# Reshaping a nanobody against a Eubacterium phage protein

The target is a phage protein from Eubacterium, or possibly one domain of it. The site is a mostly helical surface with an adjoining loop, where hydrophobic side chains lie among polar and acidic ones.

Target sequence: MAEQKIHDINKVKVDGVEVSISKARLEDIETIEAMSDMQAGDALAIIPLFRKLFGDDYTRIKTELKGDNETLSIEKMSEWFGAVLEELGAKN

The binder is a 117-residue nanobody that starts as: QVQLVESGGGLVQSGDSLRLSCTASGRSISNFILGWYRQAPGKRRELVADIIPRGITLYADSVKGRFTISRDNTKDTVYLQMNSLKPEDTAVYYCNAFTFSNLESYWGKGTQVTVSS

The predicted pose of the binder on its target:
Amino acid sequence: MAEQKIHDINKVKVDGVEVSISKARLEDIETIEAMSDMQAGDALAIIPLFRKLFGDDYTRIKTELKGDNETLSIEKMSEWFGAVLEELGAKN
Amino acid sequence: QVQLVESGGGLVQSGDSLRLSCTASGRSISNFILGWYRQAPGKRRELVADIIPRGITLYADSVKGRFTISRDNTKDTVYLQMNSLKPEDTAVYYCNAFTFSNLESYWGKGTQVTVSS
């Protein structure tokens, strides 16, 4: 008999954008390295951070954060992600 | 402006434990990501551990299972409990406070940890 596997996936919704974040991706060395680059002052490292963390959802997340606006800024992405991490921490 | 002061470094032997502390002043850091970095002579500064608001922790592979990061927001303080220390852990350890909200990053001046054989 095949048994159902349960993944450690955490869903959070901020500003109407819902994401699923696995603990394994948060702890991946490439995710940690991108976050470390941001802490060292490289704001553009948010892009590889999001790509590594969100994978196939990345394009959808950008589209939803942009909404009807002409552009999507790094500041908006960063502010949104900060709130995602706070919400994620509250559920754990 | 945030100022960070590390303490708790020293000289220990392989297998020993140390606890580092880093206290912030200037304003509250409760919404910051807090981290510990280290730099050995001749090497680049590297991440050791991060703790996000509300307590999710991230570790470098080299320290998983041996080091534990924690925070006390009422004291604006982050800790690093370092167990089973190895000579490879010898470095200056730096505290960092970072927020995604406006991309602010603050660094302490570091505390030396030396682990002898």

All structures and outcomes here are computed rather than measured, so real binding may differ. Numbering is sequential along each chain, and residues are the binder's unless assigned to the target. Each round makes one or two swaps in the working design, the best so far.

## The CDR loops around the site

Is there any binding benefit from I33V with I56N? None: the pair is a large predicted liability. Ile33 in CDR1 only grazes the target, while Ile56 in CDR2 rests on target Leu88. The variant cannot be placed reliably, perhaps because asparagine is too polar for that contact, though the swaps' effects cannot be separated here.

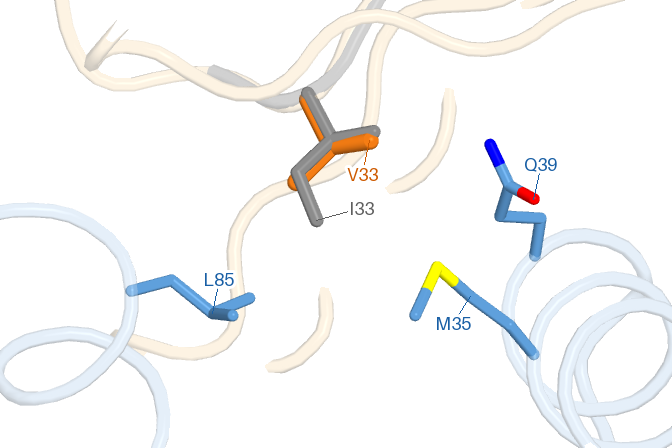
I33V overlaid on the earlier pose, with the old side chain gray, the new one orange, and target Met35, Gln39 and Leu85 blue. Dashes in these pictures mark polar contacts in a single prediction; the discussion ignores those that don't recur across predictions.

Does S105N make the nanobody a weaker binder? Yes, it is predicted to be weaker. At this CDR3 position, serine and asparagine both hydrogen-bond to the backbone of target Gln39, and contacts are even gained elsewhere, so the contacts do not explain the drop.

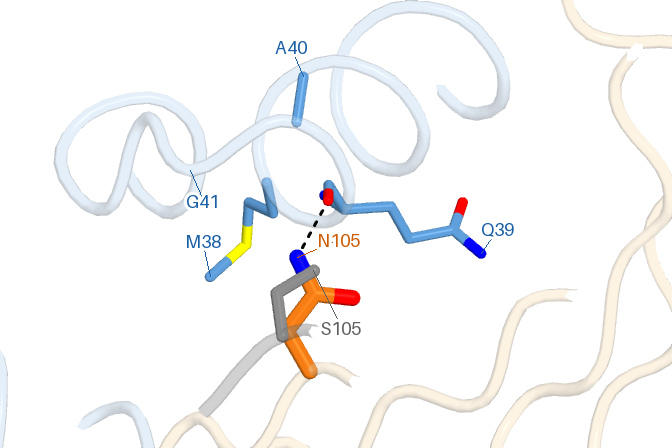
S105N beside target Met38, Gln39, Ala40 and Gly41.

Would you expect L58H to loosen the binder's hold? Yes, the modelled hold loosens greatly. Leu58 in CDR2 lies against target Leu26, Glu27, Ile32 and Met35. With histidine no dependable pose emerges, which suggests that this largely greasy patch suits a polar ring poorly.

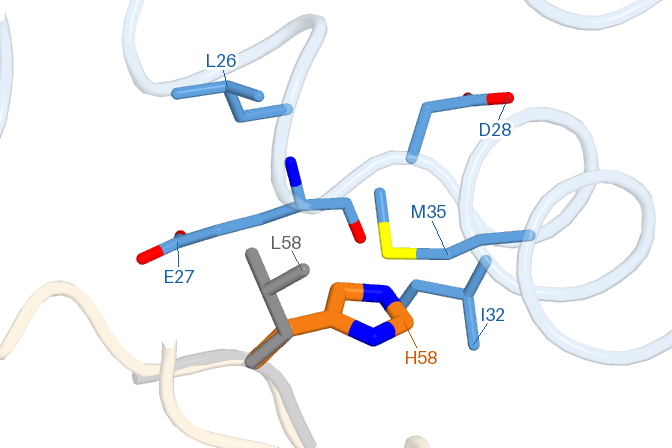
L58H overlaid on the earlier pose, near target Leu26, Glu27, Ile32 and Met35.

Is complex formation favoured or disfavoured by R54S? Disfavoured, in the prediction. Arg54 in CDR2 reaches Gly89 and Ala90 in the target's loop. Serine keeps no consistent contact, probably because it is too short.

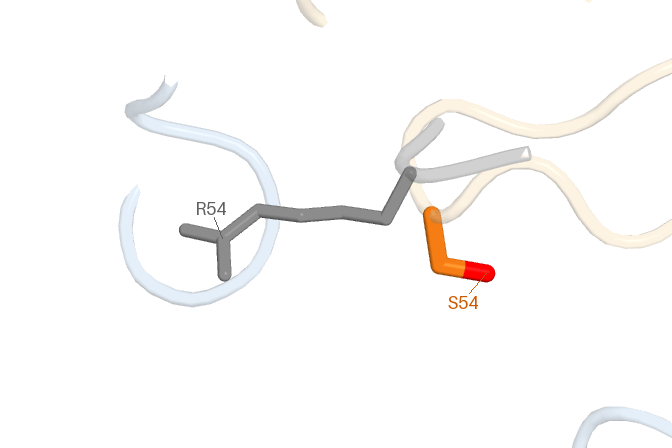
R54S with the old binder overlaid on the new pose and no target residue near enough to draw.

Does the variant with I52L and L103M bind less or more avidly than the working design? More avidly, as computed, and both swaps are carried forward. Leu52 in CDR2 meets target Leu85, as isoleucine does. In CDR3, Leu103 touches target Ser78, whereas the longer, flexible methionine also reaches target Met38, Ala43 and Ile74.

Elsewhere, Arg54 gains a hydrogen bond to the backbone of target Glu86, and Lys64 a salt bridge with target Glu27. Methionine's reach is a plausible cause of the gain, but neither swap is tested alone.

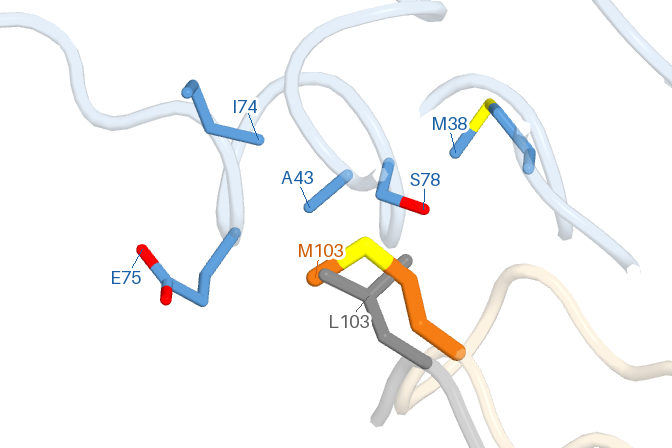
L103M among target Met38, Ala43, Ile74, Glu75 and Ser78.

Would S105N tighten or loosen the grip of this new working design? It is expected to loosen it. Asparagine keeps the bond to the backbone of target Gln39 but lacks serine's packing there, and framework Tyr37 loses its hydrogen bond to target Ser36. A setback in both backgrounds suggests that the smaller side chain fits better.

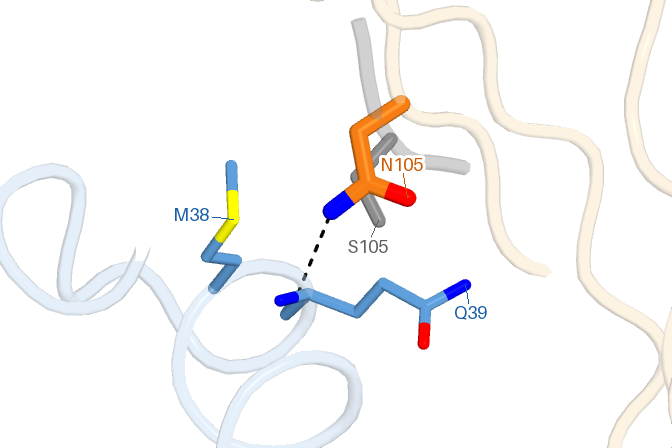
S105N beside target Met38 and Gln39.

Does binding benefit from R54S with F98V? No, the predicted cost is large. Arg54 holds target Glu86 and the nearby loop, and Phe98 in CDR3 covers target Met38 and Gln39. With both shortened, the binder finds no convincing position. R54S alone costs less in the starting design, so losing the ring probably adds to the damage.

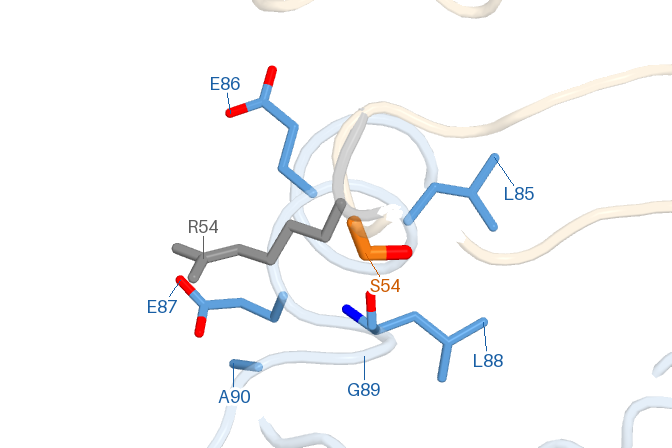
R54S overlaid on the earlier pose, near target Leu85 through Ala90.

Do N31D and S105Y make this a weaker binder? Yes, far weaker in the model. Asn31 in CDR1 lies against target Glu86 and Ser105 against target Gln39, but the variant has no trustworthy pose. Aspartate may repel the glutamate, tyrosine may be too bulky, or both.

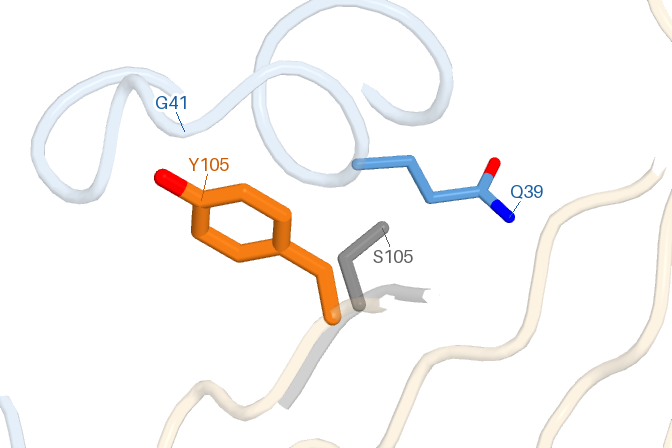
S105Y beside target Gln39 and Gly41.

## CDR3 and positions around the interface

Would you expect N96Q with F100L to loosen the hold? Yes, the predicted hold is looser. Both sit in CDR3. Gln96 keeps the hydrogen bond to target Gln39 and adds one to its backbone. Phe100 nestles among target Met38, Leu49, Ser78, Phe81, Gly82 and Leu85, and leucine misses Leu49 in that pocket. Poorer filling may outweigh the added bond, though either swap could be responsible.

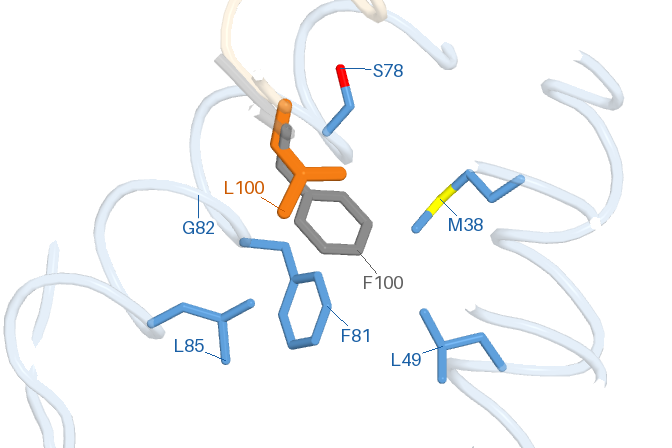
F100L among target Met38, Leu49, Phe81 and Leu85.

Is complex formation favoured or disfavoured by I29V? Neither: it is computed to be about the same. Neither side chain at this CDR1 position makes lasting contact with the target, and Ile29 stays.

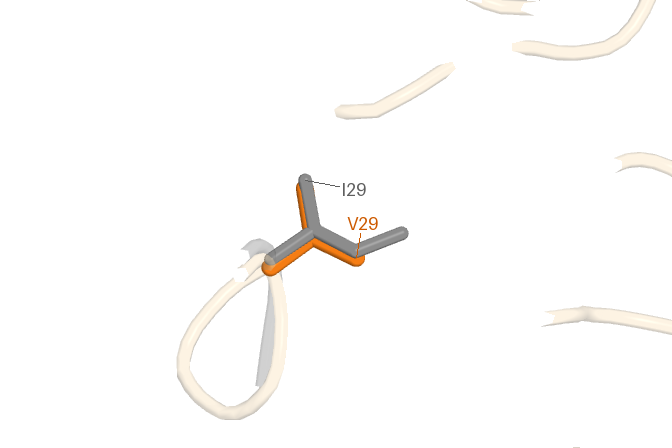
I29V, with no target residue near enough to draw.

Does the S101M variant bind less or more avidly? About equally, by prediction, so it is not kept. Ser101 in CDR3 only brushes the target, while methionine leans on target Glu79 and Gly82. Added contact on this acidic stretch seems to be worth little.

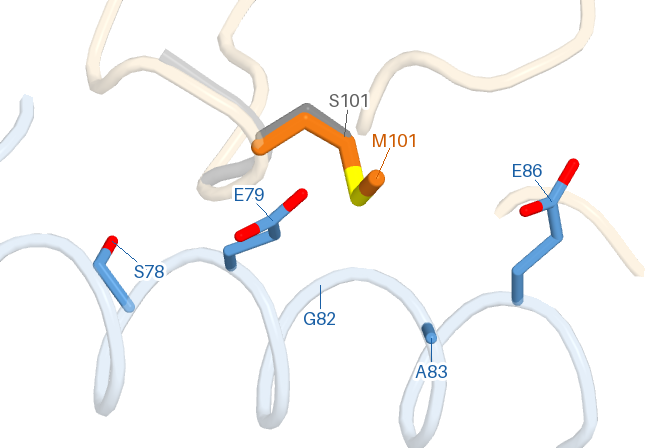
S101M near target Glu79, Gly82 and Glu86.

Would F100L with S101Y tighten or loosen the grip? The modelled grip loosens sharply. Tyr101 gains a hydrogen bond to target Glu86, but Arg54 loses its bond to that residue's backbone, and Leu100 lacks phenylalanine's packing against target Leu49, Ser78 and Leu85. An underfilled pocket is again a suspect, although tyrosine may contribute.

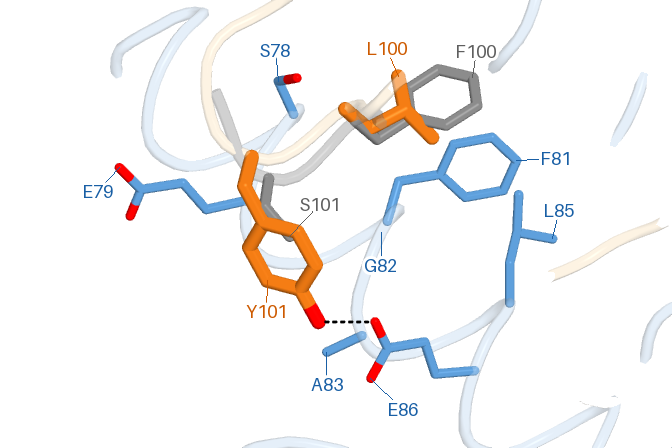
F100L and S101Y near target Ser78, Phe81, Leu85 and Glu86.

Is there any benefit from T57G with S105L? None: together they are a predicted liability. In CDR2, Thr57 bonds through its backbone to target Lys23, which glycine merely skims. Leu105 still touches target Gln39 but has no hydroxyl to bond with its backbone. Either lost hydrogen bond could matter.

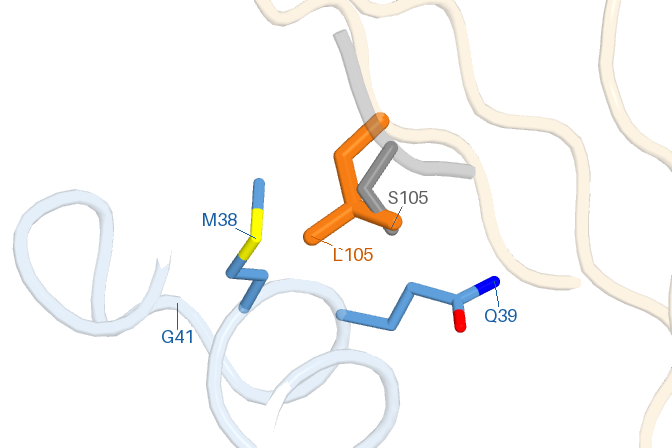
S105L beside target Met38, Gln39 and Gly41.

Does F100S weaken binding? Yes, the computed weakening is large. Serine gives up the pocket that phenylalanine fills, along with the backbone hydrogen bond to target Ser78, and touches only target Met35 as the binder shifts. This lone swap points to Phe100 as a hydrophobic anchor.

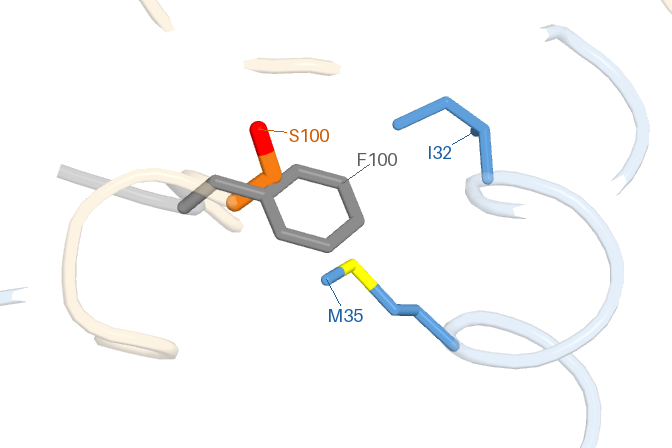
F100S with the old binder overlaid on the new pose, near target Ile32 and Met35.

Would you expect Y59F with F98E to loosen the hold? Yes, it is predicted to loosen severely, leaving no credible pose. Tyr59 in CDR2 hardly meets the target, so the likelier cause is a charge replacing the Phe98 ring against target Met38 and Gln39, though that swap is not isolated.

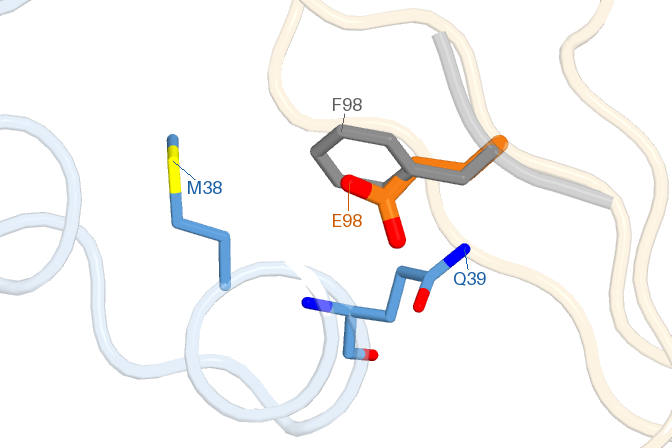
F98E overlaid on the earlier pose, beside target Met38 and Gln39.

Does S101K favour or disfavour the complex? Neither, in the model, so Ser101 stays. Lysine reaches further than serine to form a salt bridge with target Glu86, while Phe100 loses contact with target Gly82. The cost of drawing charges away from water may cancel their attraction.

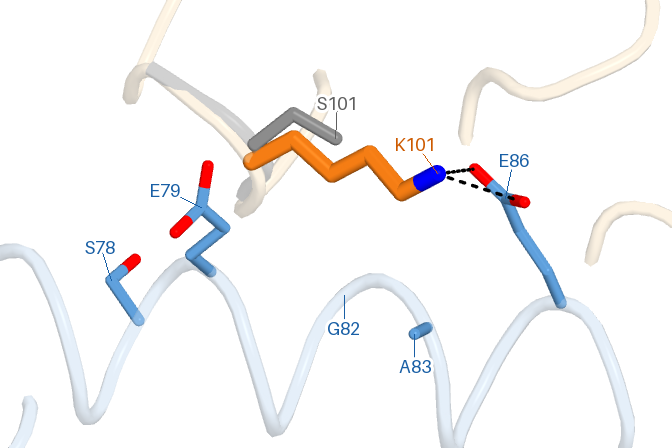
S101K near target Gly82, Ala83 and Glu86.

## The CDR2 and CDR1 surface

Does the I56D variant bind less or more avidly? Far less avidly, as modelled. Ile56 rests on target Leu88 and Gly89, whereas aspartate finds no regular partner and the binder sits differently. Together with the round containing I56N, this suggests a need for a nonpolar side chain here.

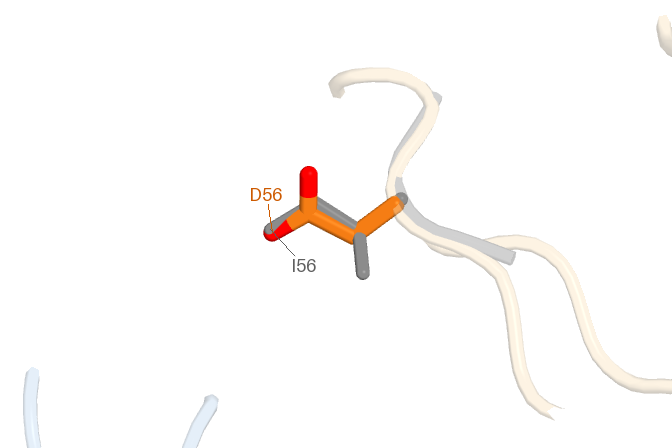
I56D with the old binder overlaid on the new pose and no target residue near enough to draw.

Would T57Q tighten or loosen the grip? Likely neither, the prediction says, and Thr57 stays. The hydrogen bond to target Lys23 comes from the binder's backbone, and glutamine preserves it.

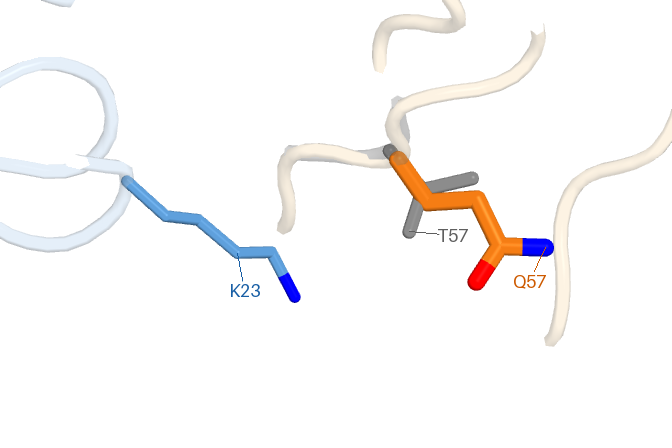
T57Q beside target Lys23.

Is there any binding benefit from I33V alone? Yes, a predicted benefit, and it joins the working design. Like isoleucine, valine only grazes target Met35, Gln39 and Leu85. Met103 gains contact with target Glu75, but the Lys64 salt bridge and the bond from Asn96 to target Gln39 disappear, so the contacts offer no clear explanation. The result points to I56N as the likely problem in the first round, although the background differs.

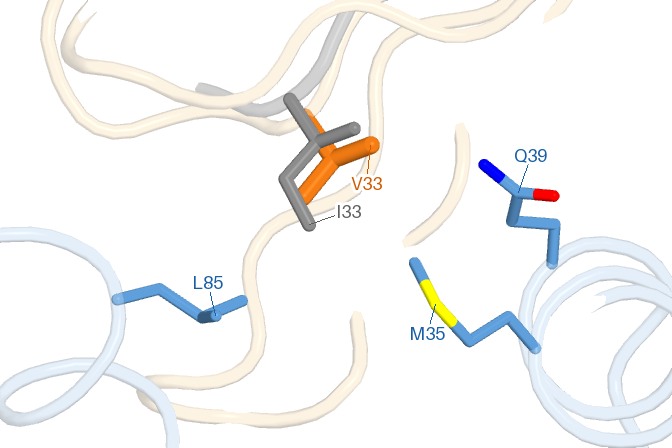
I33V near target Met35, Gln39 and Leu85.

## The whole interface

The best design overall carries I33V, I52L and L103M. It has a confidently modelled interface and is predicted to bind far better than the start.

Its sequence is: QVQLVESGGGLVQSGDSLRLSCTASGRSISNFVLGWYRQAPGKRRELVADILPRGITLYADSVKGRFTISRDNTKDTVYLQMNSLKPEDTAVYYCNAFTFSNMESYWGKGTQVTVSS

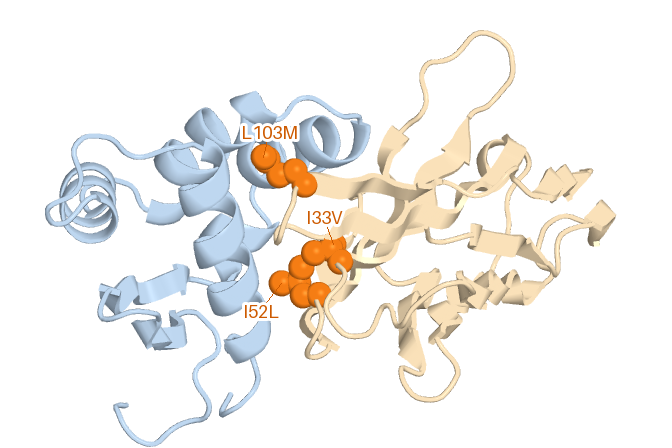
The final complex, with the target pale blue, the binder pale orange, and the I33V, I52L and L103M side chains as orange spheres.

What does this target want from a binder? The predictions favour a large hydrophobic ring at binder position 100, in the pocket lined by target Met38, Leu49, Phe81 and Leu85, and probably another at 98. In CDR2 they favour nonpolar Ile56 and Leu58, with a long Arg54 reaching the target's loop. Leu52 and Met103 help as a pair, and the smaller Val33 helps alone. Around target Gln39, the best design keeps hydrogen bonds from Tyr37, Asp50 and a small Ser105, though positions 37 and 50 are never varied.

The predictions argue against shrinking the side chains at 54, 98 or 100, placing polar or charged ones at 56, 58 or 98, and enlarging Ser105. New contacts at 101, even a salt bridge, bring no predicted gain.